# Shaping an antibody to an Erwinia adhesin

How does an antibody fit a surface where acids, lysines and oily side chains lie close together? Covering a charge means displacing its water, while covering a nonpolar group calls for a matching shape. The strands and loops of this site on an Erwinia adhesin pose both problems.

The target sequence is: MIRKIVAFALMATTLSPALAALQCGPFKLEPRQDGTIFVNGIKPEKQTMTYSGKKGDSKNVAYHLLVKNSKAPGMLSLDHIYHNGTATLKAEIVRTSSSQIKLTGYYDCEKVD

The starting antibody variable domains are: VH: EVQLQQSGPVLVKPGASVKISCKASGYTDTVYTIHWVRQSNGKSLEWIGRIFFAEGYTSYKHNFKDKASLTVDKSSSTAYMELHSLTSEDSAVYYCARLSSGYWGQGTTLTVSS VL: QAVVTQESALTTSPGETVTLTCRSSTGAVFLLLSYNWVQEKPDHLFTGLIAGEANRVPGVPARFSGSLIGDKAALTITGAQTEDEAIYFCALQDNFRYVFGGGTKLTVL

This is the structural model for those sequences.
Amino acid sequence: MIRKIVAFALMATTLSPALAALQCGPFKLEPRQDGTIFVNGIKPEKQTMTYSGKKGDSKNVAYHLLVKNSKAPGMLSLDHIYHNGTATLKAEIVRTSSSQIKLTGYYDCEKVD
Amino acid sequence: EVQLQQSGPVLVKPGASVKISCKASGYTDTVYTIHWVRQSNGKSLEWIGRIFFAEGYTSYKHNFKDKASLTVDKSSSTAYMELHSLTSEDSAVYYCARLSSGYWGQGTTLTVSS
Amino acid sequence: QAVVTQESALTTSPGETVTLTCRSSTGAVFLLLSYNWVQEKPDHLFTGLIAGEANRVPGVPARFSGSLIGDKAALTITGAQTEDEAIYFCALQDNFRYVFGGGTKLTVL
């Protein structure tokens, strides 16, 4: 009974590993089966995708994510960019007033299994 | 198992150039960056630069911009670092690494001696 | 320009919990900076342990964990083992660049 439940739960929770996790500086990006990209375990509040090349070219796309900041109050704007198969991340702290300093970070992404 | 295999130790005279190889095996994807780090006198680690394996795009620490040239050969899964105009201060162990996934090469000892 | 500071040496015993710390001279941190931890064993055997302050590299034993404590990055070994005797480097990632600390020699007696 217990082992049947564990095996059944494991099959129910298996996600496609085709889009394995990426580490991009301080951010771990984990795609889920429905295409949602979790950031350090947090579901983004918004996620969009654009093609920078011809439509359908998955090697030249950008994912635009809005996610809660885990280190301070507020939001992070993330641009996860594929350029000819090279993956990078641009992170920017979303300003809520003109007196806040614009803070941007740039990171390489690397597949981690 | 992912492995980074580096070329063997090198002894050269001042003013020479050397090319160190870093062959990657045990995986099929190209979504990673090869970093180069040197260790002088056994304790200090110094980051030199990095190269995207898929595109060959590079970045260098400022003081290595004219010292090091990073390249990749995708057909052989090999990254290279060329070091120019060597002096005795360049004697160190040089490592290639995938820093985010934690794989390091075994190191290449470079000795620059007259 | 940043200087990364670590304890030079720590001693622990098998079964004990030990925490190594890492601090940047640029201080304040943290929002877009990242700390990695790397282990050096004899004969120049380097292995990554932690990426992004807290993300354990696949295959690293669960007794290794990373965190932020105040203005410091921390590597905690819960239930240290004799094979954990090694030098531990902290690496600060700032954008595409890395700065390494001087390393902490951990002795397990």

All structures here are computed, and every effect on binding comes from a calculation rather than a measurement. Numbering runs sequentially along each chain; residues marked heavy or light are the antibody's, and the rest are the target's. Each trial modifies the best design so far, the incumbent, and is compared with it.

1. What happens with glycine in place of heavy Tyr32, tyrosine in place of heavy Arg98 and valine in place of light Leu32? Both original heavy residues meet Glu110, the arginine through a salt bridge, while the leucine rests on Leu103 and Thr104. Predicted affinity falls sharply. Valine keeps the leucine's contacts, but the bridge disappears and glycine offers little surface, so the damage probably centres on Glu110.

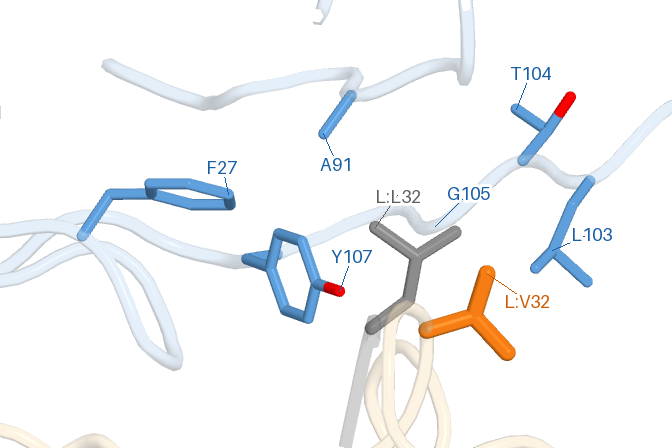
Valine (orange) in place of light Leu32 (gray), with target residues including Leu103, Thr104 and Tyr107 in blue. In every panel, a dashed line is a polar contact in that particular model; the text counts only contacts that most of the models share.

2. How does proline fare in place of heavy Ser100, which lies against Gln23 and Glu110? Predicted affinity holds about level, and the incumbent stays. Proline only grazes both residues, suggesting that the serine's contacts contribute little.

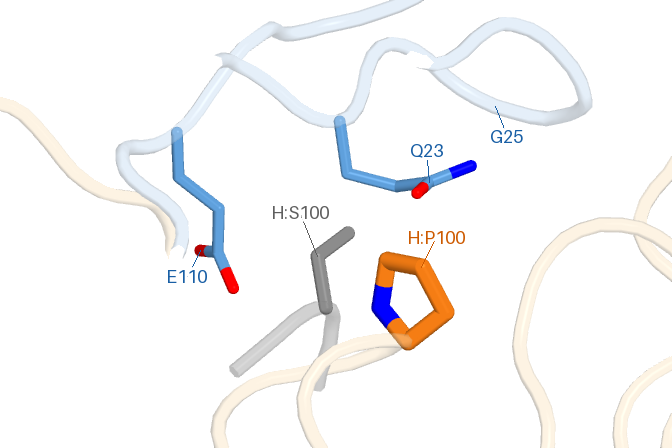
Proline in place of heavy Ser100, beside Gln23, Gly25 and Glu110.

3. What about isoleucine in place of heavy Ser100, valine in place of light Leu31 and glutamine in place of light Leu33? The serine meets Gln23 and Glu110, light Leu31 touches Lys71, Ala72 and Ile93, and light Leu33 skims Pro26 and Lys71. Predicted affinity rises, and all three carry forward. Isoleucine adds contact with Asp108, valine trades Ala72 for Asn69, and glutamine stays peripheral. A closer fit is plausible, though no single substitution can claim the gain.

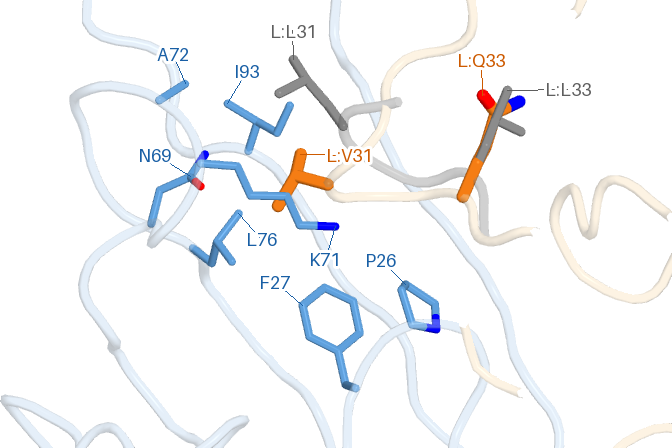
Valine and glutamine in place of light Leu31 and Leu33, near Pro26, Asn69, Lys71 and Ile93.

4. What follows from glutamate in place of heavy Arg50 and tyrosine in place of light Phe96? The arginine forms a salt bridge with Asp108, and the phenylalanine lies against Tyr106. Predicted affinity falls. Tyrosine spreads onto Tyr107 and Asp108, but glutamate brings a negative charge close to Asp108, and exchanging attraction for repulsion is the likelier cause.

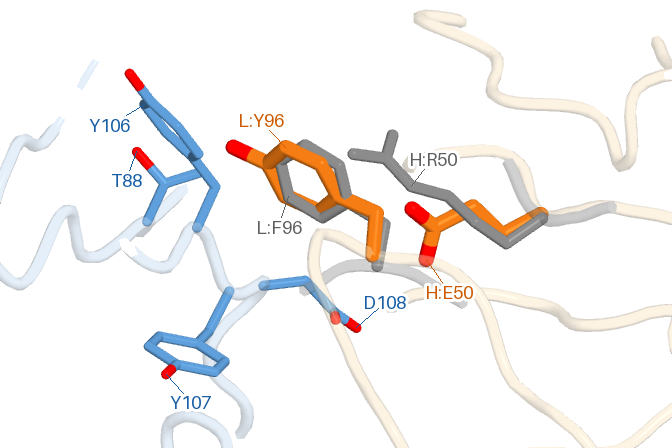
Tyrosine in place of light Phe96 and glutamate in place of heavy Arg50, near Tyr106 and Asp108.

5. How does aspartate do in place of both light Leu32 and light Ser34? The leucine nestles among Phe27, Ile93, Leu103 and Thr104, while the serine touches Pro26. The pair lowers predicted affinity. Light Asp34 meets Gly25 and Pro26, but light Asp32 loses the close fit and a backbone hydrogen bond to Tyr107. This largely oily patch seems a poor home for a charge.

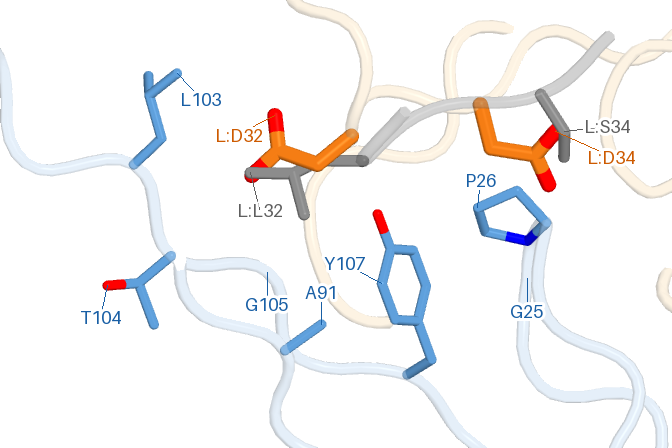
Aspartates in place of light Leu32 and Ser34, near Pro26, Leu103 and Tyr107.

6. What does proline do in place of light Val29, which only brushes Ile93? Predicted affinity rises, making this the incumbent. Proline merely skims Lys71, so its own contacts do not explain the gain. Its ring may constrain the loop and shift the pose: elsewhere, heavy Glu55 gains hydrogen bonds to His83 and Thr86.

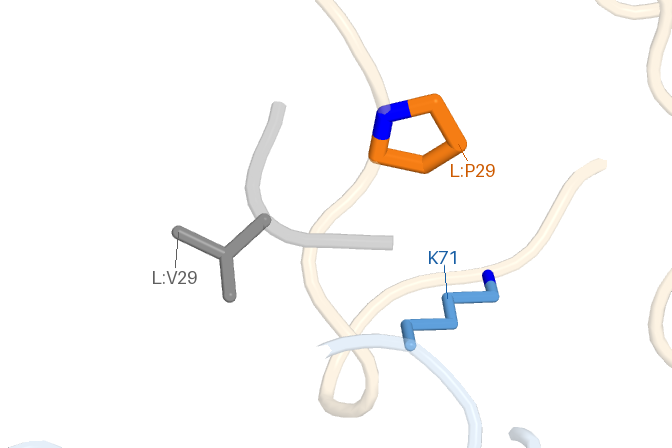
Proline in place of light Val29 near Lys71, with the old binder laid onto the new pose.

7. How does asparagine compare in place of heavy Thr33, which touches and hydrogen-bonds to Asp108? The result is a fall in predicted affinity. Asparagine bonds to Glu110 instead, and heavy Glu55 lets go of His83. The new partnership apparently cannot repay those losses.

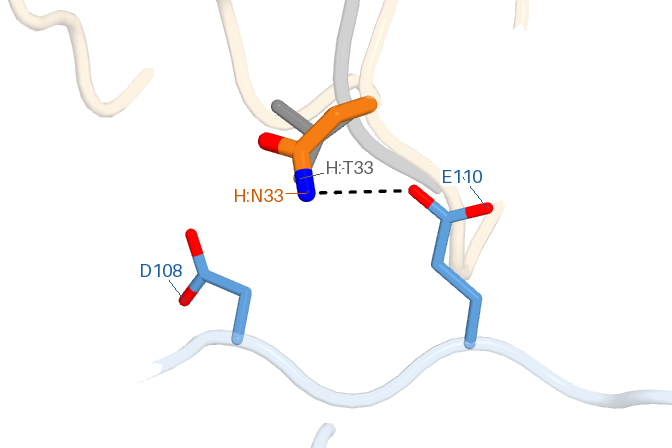
Asparagine in place of heavy Thr33, with Asp108 and Glu110.

8. What comes of asparagine in place of heavy Phe52, isoleucine in place of light Val31 and aspartate in place of light Gln93? The phenylalanine covers Thr86, Thr88 and Asp108, the valine's neighbours include Phe27, Leu76 and Ile93, and the glutamine hardly reaches the target. Predicted affinity falls. Isoleucine keeps the valine's partners and aspartate remains marginal. Asparagine hydrogen-bonds to Asp108, but probably cannot make up for the ring's broad surface.

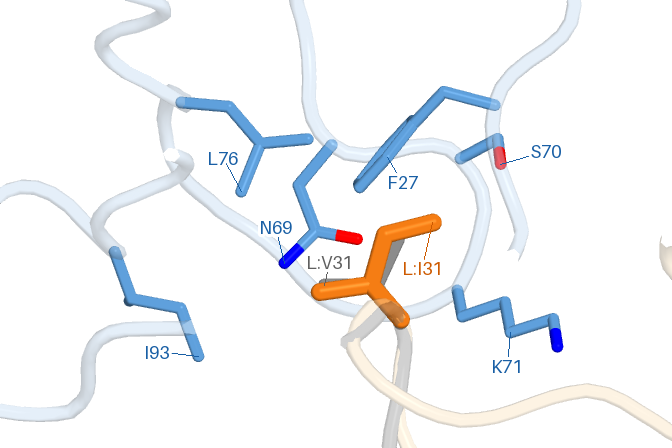
Isoleucine in place of light Val31, among Phe27, Asn69, Lys71, Leu76 and Ile93.

9. What changes with aspartate in place of heavy Glu55, the hydrogen-bonding partner of His83 and Thr86? Predicted affinity drops. Aspartate has the same charge but makes no lasting contact, most likely because it is one carbon shorter.

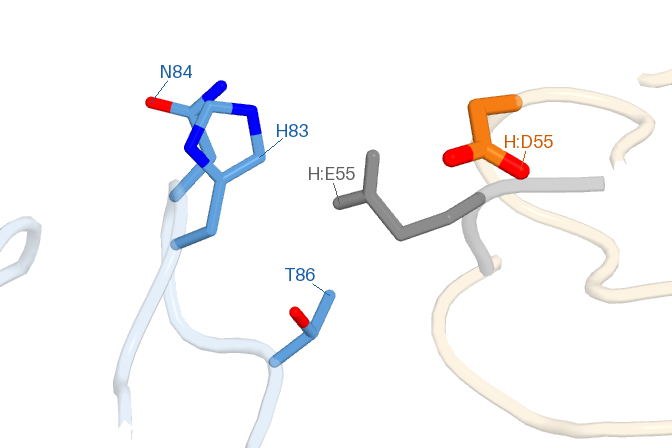
Aspartate in place of heavy Glu55, near His83, Asn84 and Thr86.

10. What about lysine in place of heavy Thr33 and glutamate in place of heavy Ser101? The threonine bonds to Asp108, and the serine just reaches Glu110. Predicted affinity falls steeply. Lysine forms a salt bridge with Glu110, but heavy Arg98 loses its own, the threonine's hydrogen bond goes, and the new glutamate sits near Glu110. Displaced partners and repulsion probably compound each other.

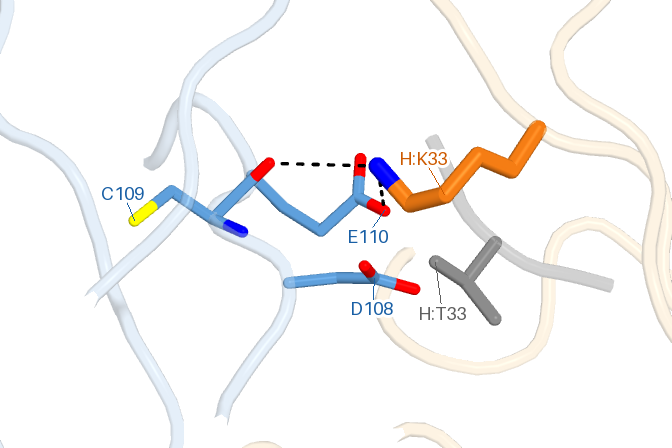
Lysine in place of heavy Thr33, with Asp108, Cys109 and Glu110.

11. How do proline in place of light Val31 and phenylalanine in place of light Leu32 fare? Both original residues sit snugly against Phe27 and Ile93. Together the substitutions lower predicted affinity. Phenylalanine reaches further, to Leu76, Glu92 and Gly105, while proline makes only glancing contacts. Losing the valine's fit may outweigh anything the larger ring adds.

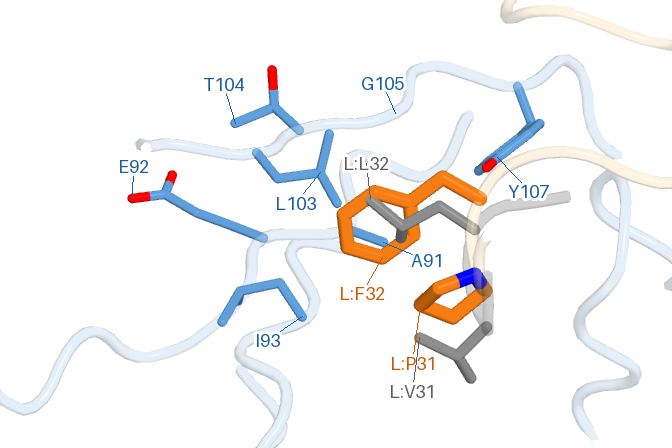
Proline and phenylalanine in place of light Val31 and Leu32, near Ala91, Ile93 and Leu103.

12. What results from tryptophan in place of light Phe30, glutamine in place of light Gly52 and leucine in place of light Phe96? The first two positions are peripheral, while light Phe96 lies along Tyr106, Tyr107 and Asp108. Predicted affinity is essentially unchanged, so the incumbent remains. Leucine keeps those partners, glutamine meets Gln23 and tryptophan stays marginal. Heavy Glu55 loses its hydrogen bonds, so gains and losses may cancel.

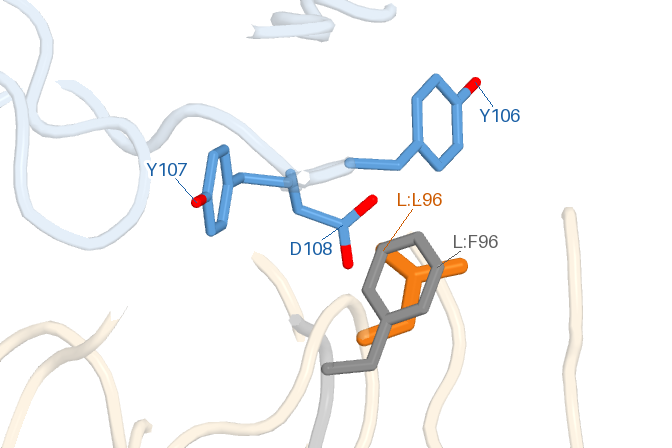
Leucine in place of light Phe96, beside Tyr106, Tyr107 and Asp108.

13. What does threonine do in place of heavy Ser101, which lightly touches Glu110? Predicted affinity scarcely moves, and serine stays. Threonine rests against Glu110 and hydrogen-bonds to it, but that bond may only repay the cost of displacing water.

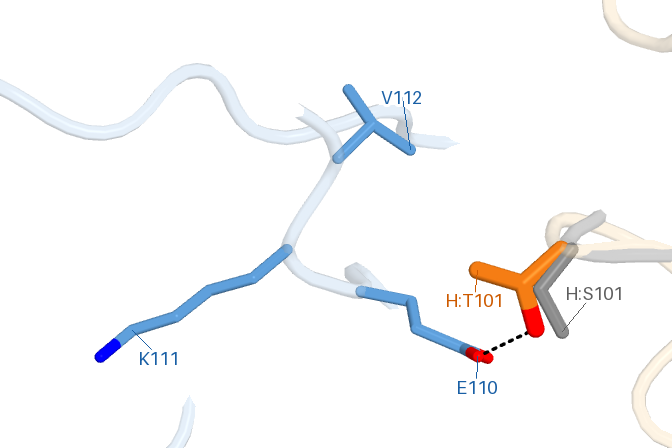
Threonine in place of heavy Ser101, near Glu110, Lys111 and Val112.

14. What happens with aspartate in place of heavy Glu55, lysine in place of heavy Arg98 and aspartate in place of light Ser34? The glutamate bonds to His83 and Thr86, the arginine pairs with Glu110, and the serine meets Pro26. Predicted affinity falls. Light Asp34 still touches Pro26, but both heavy replacements lose their bonds, suggesting that charge needs suitable reach and geometry.

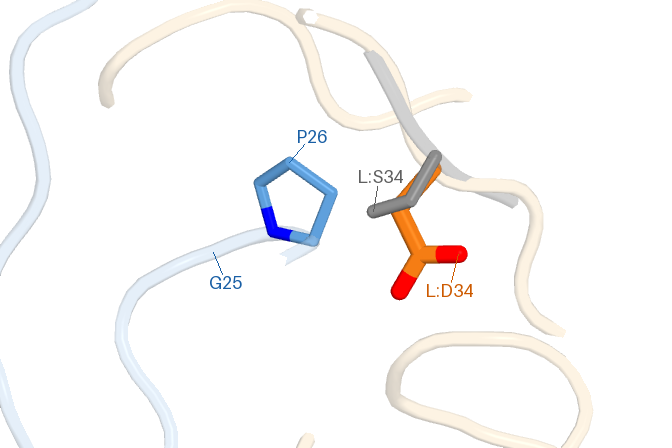
Aspartate in place of light Ser34, beside Gly25 and Pro26.

15. How about aspartate in place of heavy Val31 and histidine in place of light Phe30? The valine rests on Thr86, and the phenylalanine grazes Lys71 and Leu103. Predicted affinity rises, and both join the incumbent. Aspartate hydrogen-bonds to Thr86 as heavy Glu55 gives up that bond, while histidine only brushes Lys71. The new bond may help, but neither substitution is tested alone.

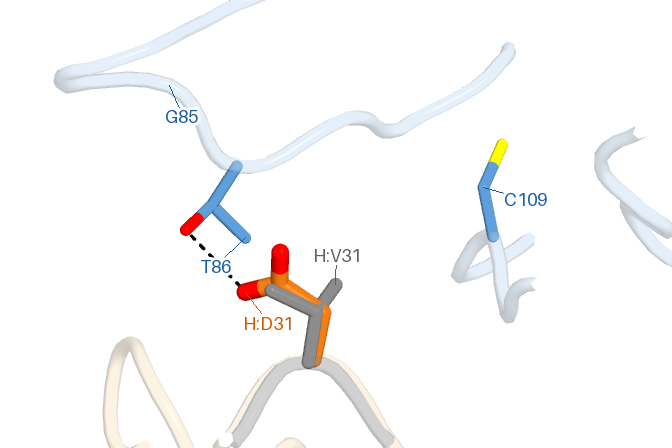
Aspartate in place of heavy Val31, near Gly85, Thr86 and Cys109.

16. What is the effect of asparagine in place of light Ser34, which sits against Pro26? Predicted affinity stays much the same, and serine is kept. Asparagine makes the same contact, its amide apparently finding nothing further to engage.

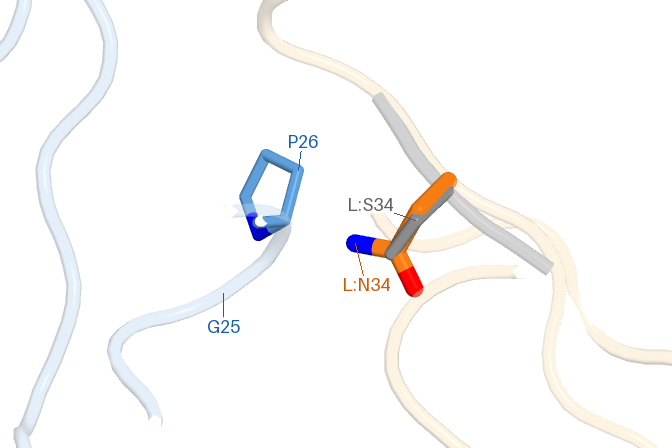
Asparagine in place of light Ser34, beside Gly25 and Pro26.

17. What follows from isoleucine in place of heavy Asp31, with serine in place of both light Pro29 and light Glu53? The aspartate bonds to Thr86, the proline skims Lys71, and the glutamate forms a salt bridge with that lysine. Predicted affinity falls. Isoleucine shifts to Lys111, bonding through its backbone, and neither serine keeps a contact. The lost polar pairings are plausible causes, as is a looser loop.

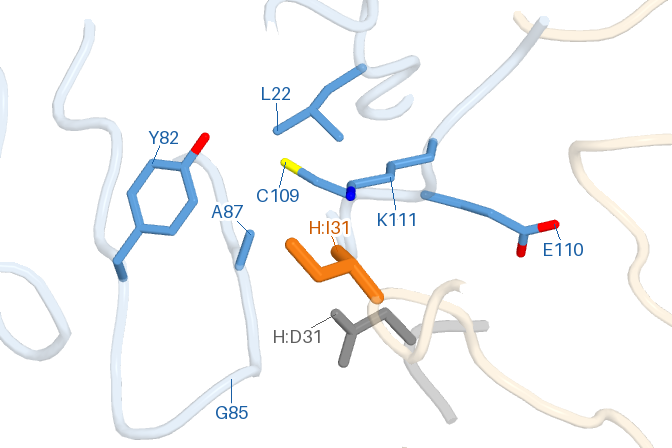
Isoleucine in place of heavy Asp31, near Gly85, Cys109 and Lys111.

The best design overall comes from trial 15, with predicted affinity far above the start and a confidently modelled interface. It carries heavy Asp31 and Ile100, along with light Pro29, His30, Val31 and Gln33.

Its sequence is: VH: EVQLQQSGPVLVKPGASVKISCKASGYTDTDYTIHWVRQSNGKSLEWIGRIFFAEGYTSYKHNFKDKASLTVDKSSSTAYMELHSLTSEDSAVYYCARLISGYWGQGTTLTVSS VL: QAVVTQESALTTSPGETVTLTCRSSTGAPHVLQSYNWVQEKPDHLFTGLIAGEANRVPGVPARFSGSLIGDKAALTITGAQTEDEAIYFCALQDNFRYVFGGGTKLTVL

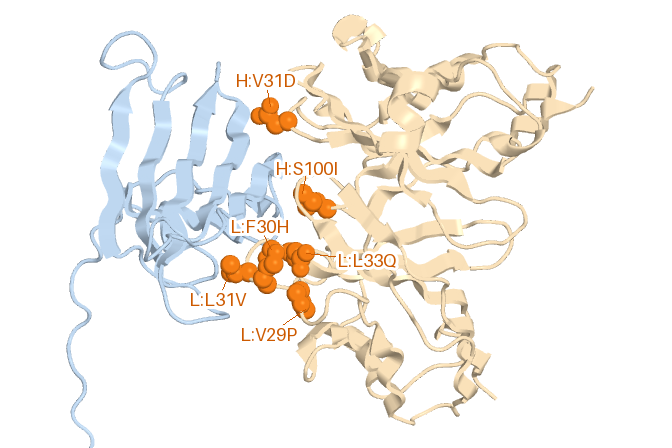
The final complex, with the target pale blue, the binder pale orange and side chains that differ from the start as orange spheres.

What does this target want from a binder? Along its acidic stretch, the predictions favor arginines at heavy 50 and 98 to pair with Asp108 and Glu110, threonine at heavy 33 to hydrogen-bond to Asp108, and a broad ring at heavy 52. They favor acids elsewhere: a long glutamate at heavy 55 to reach His83, aspartate at heavy 31 for Thr86, and glutamate at light 53 for Lys71.

For the oily patch around Phe27, Ile93 and Leu103, the predictions favor branched nonpolar side chains at light 31 and 32, with proline nearby at light 29. Of all these preferences, only heavy Thr33, heavy Glu55 and light Pro29 rest on single substitutions; the others are inferred from combinations. The modelled results argue against placing acids beside Asp108 or Glu110, putting charge into the oily patch, and shortening side chains that already reach a polar partner.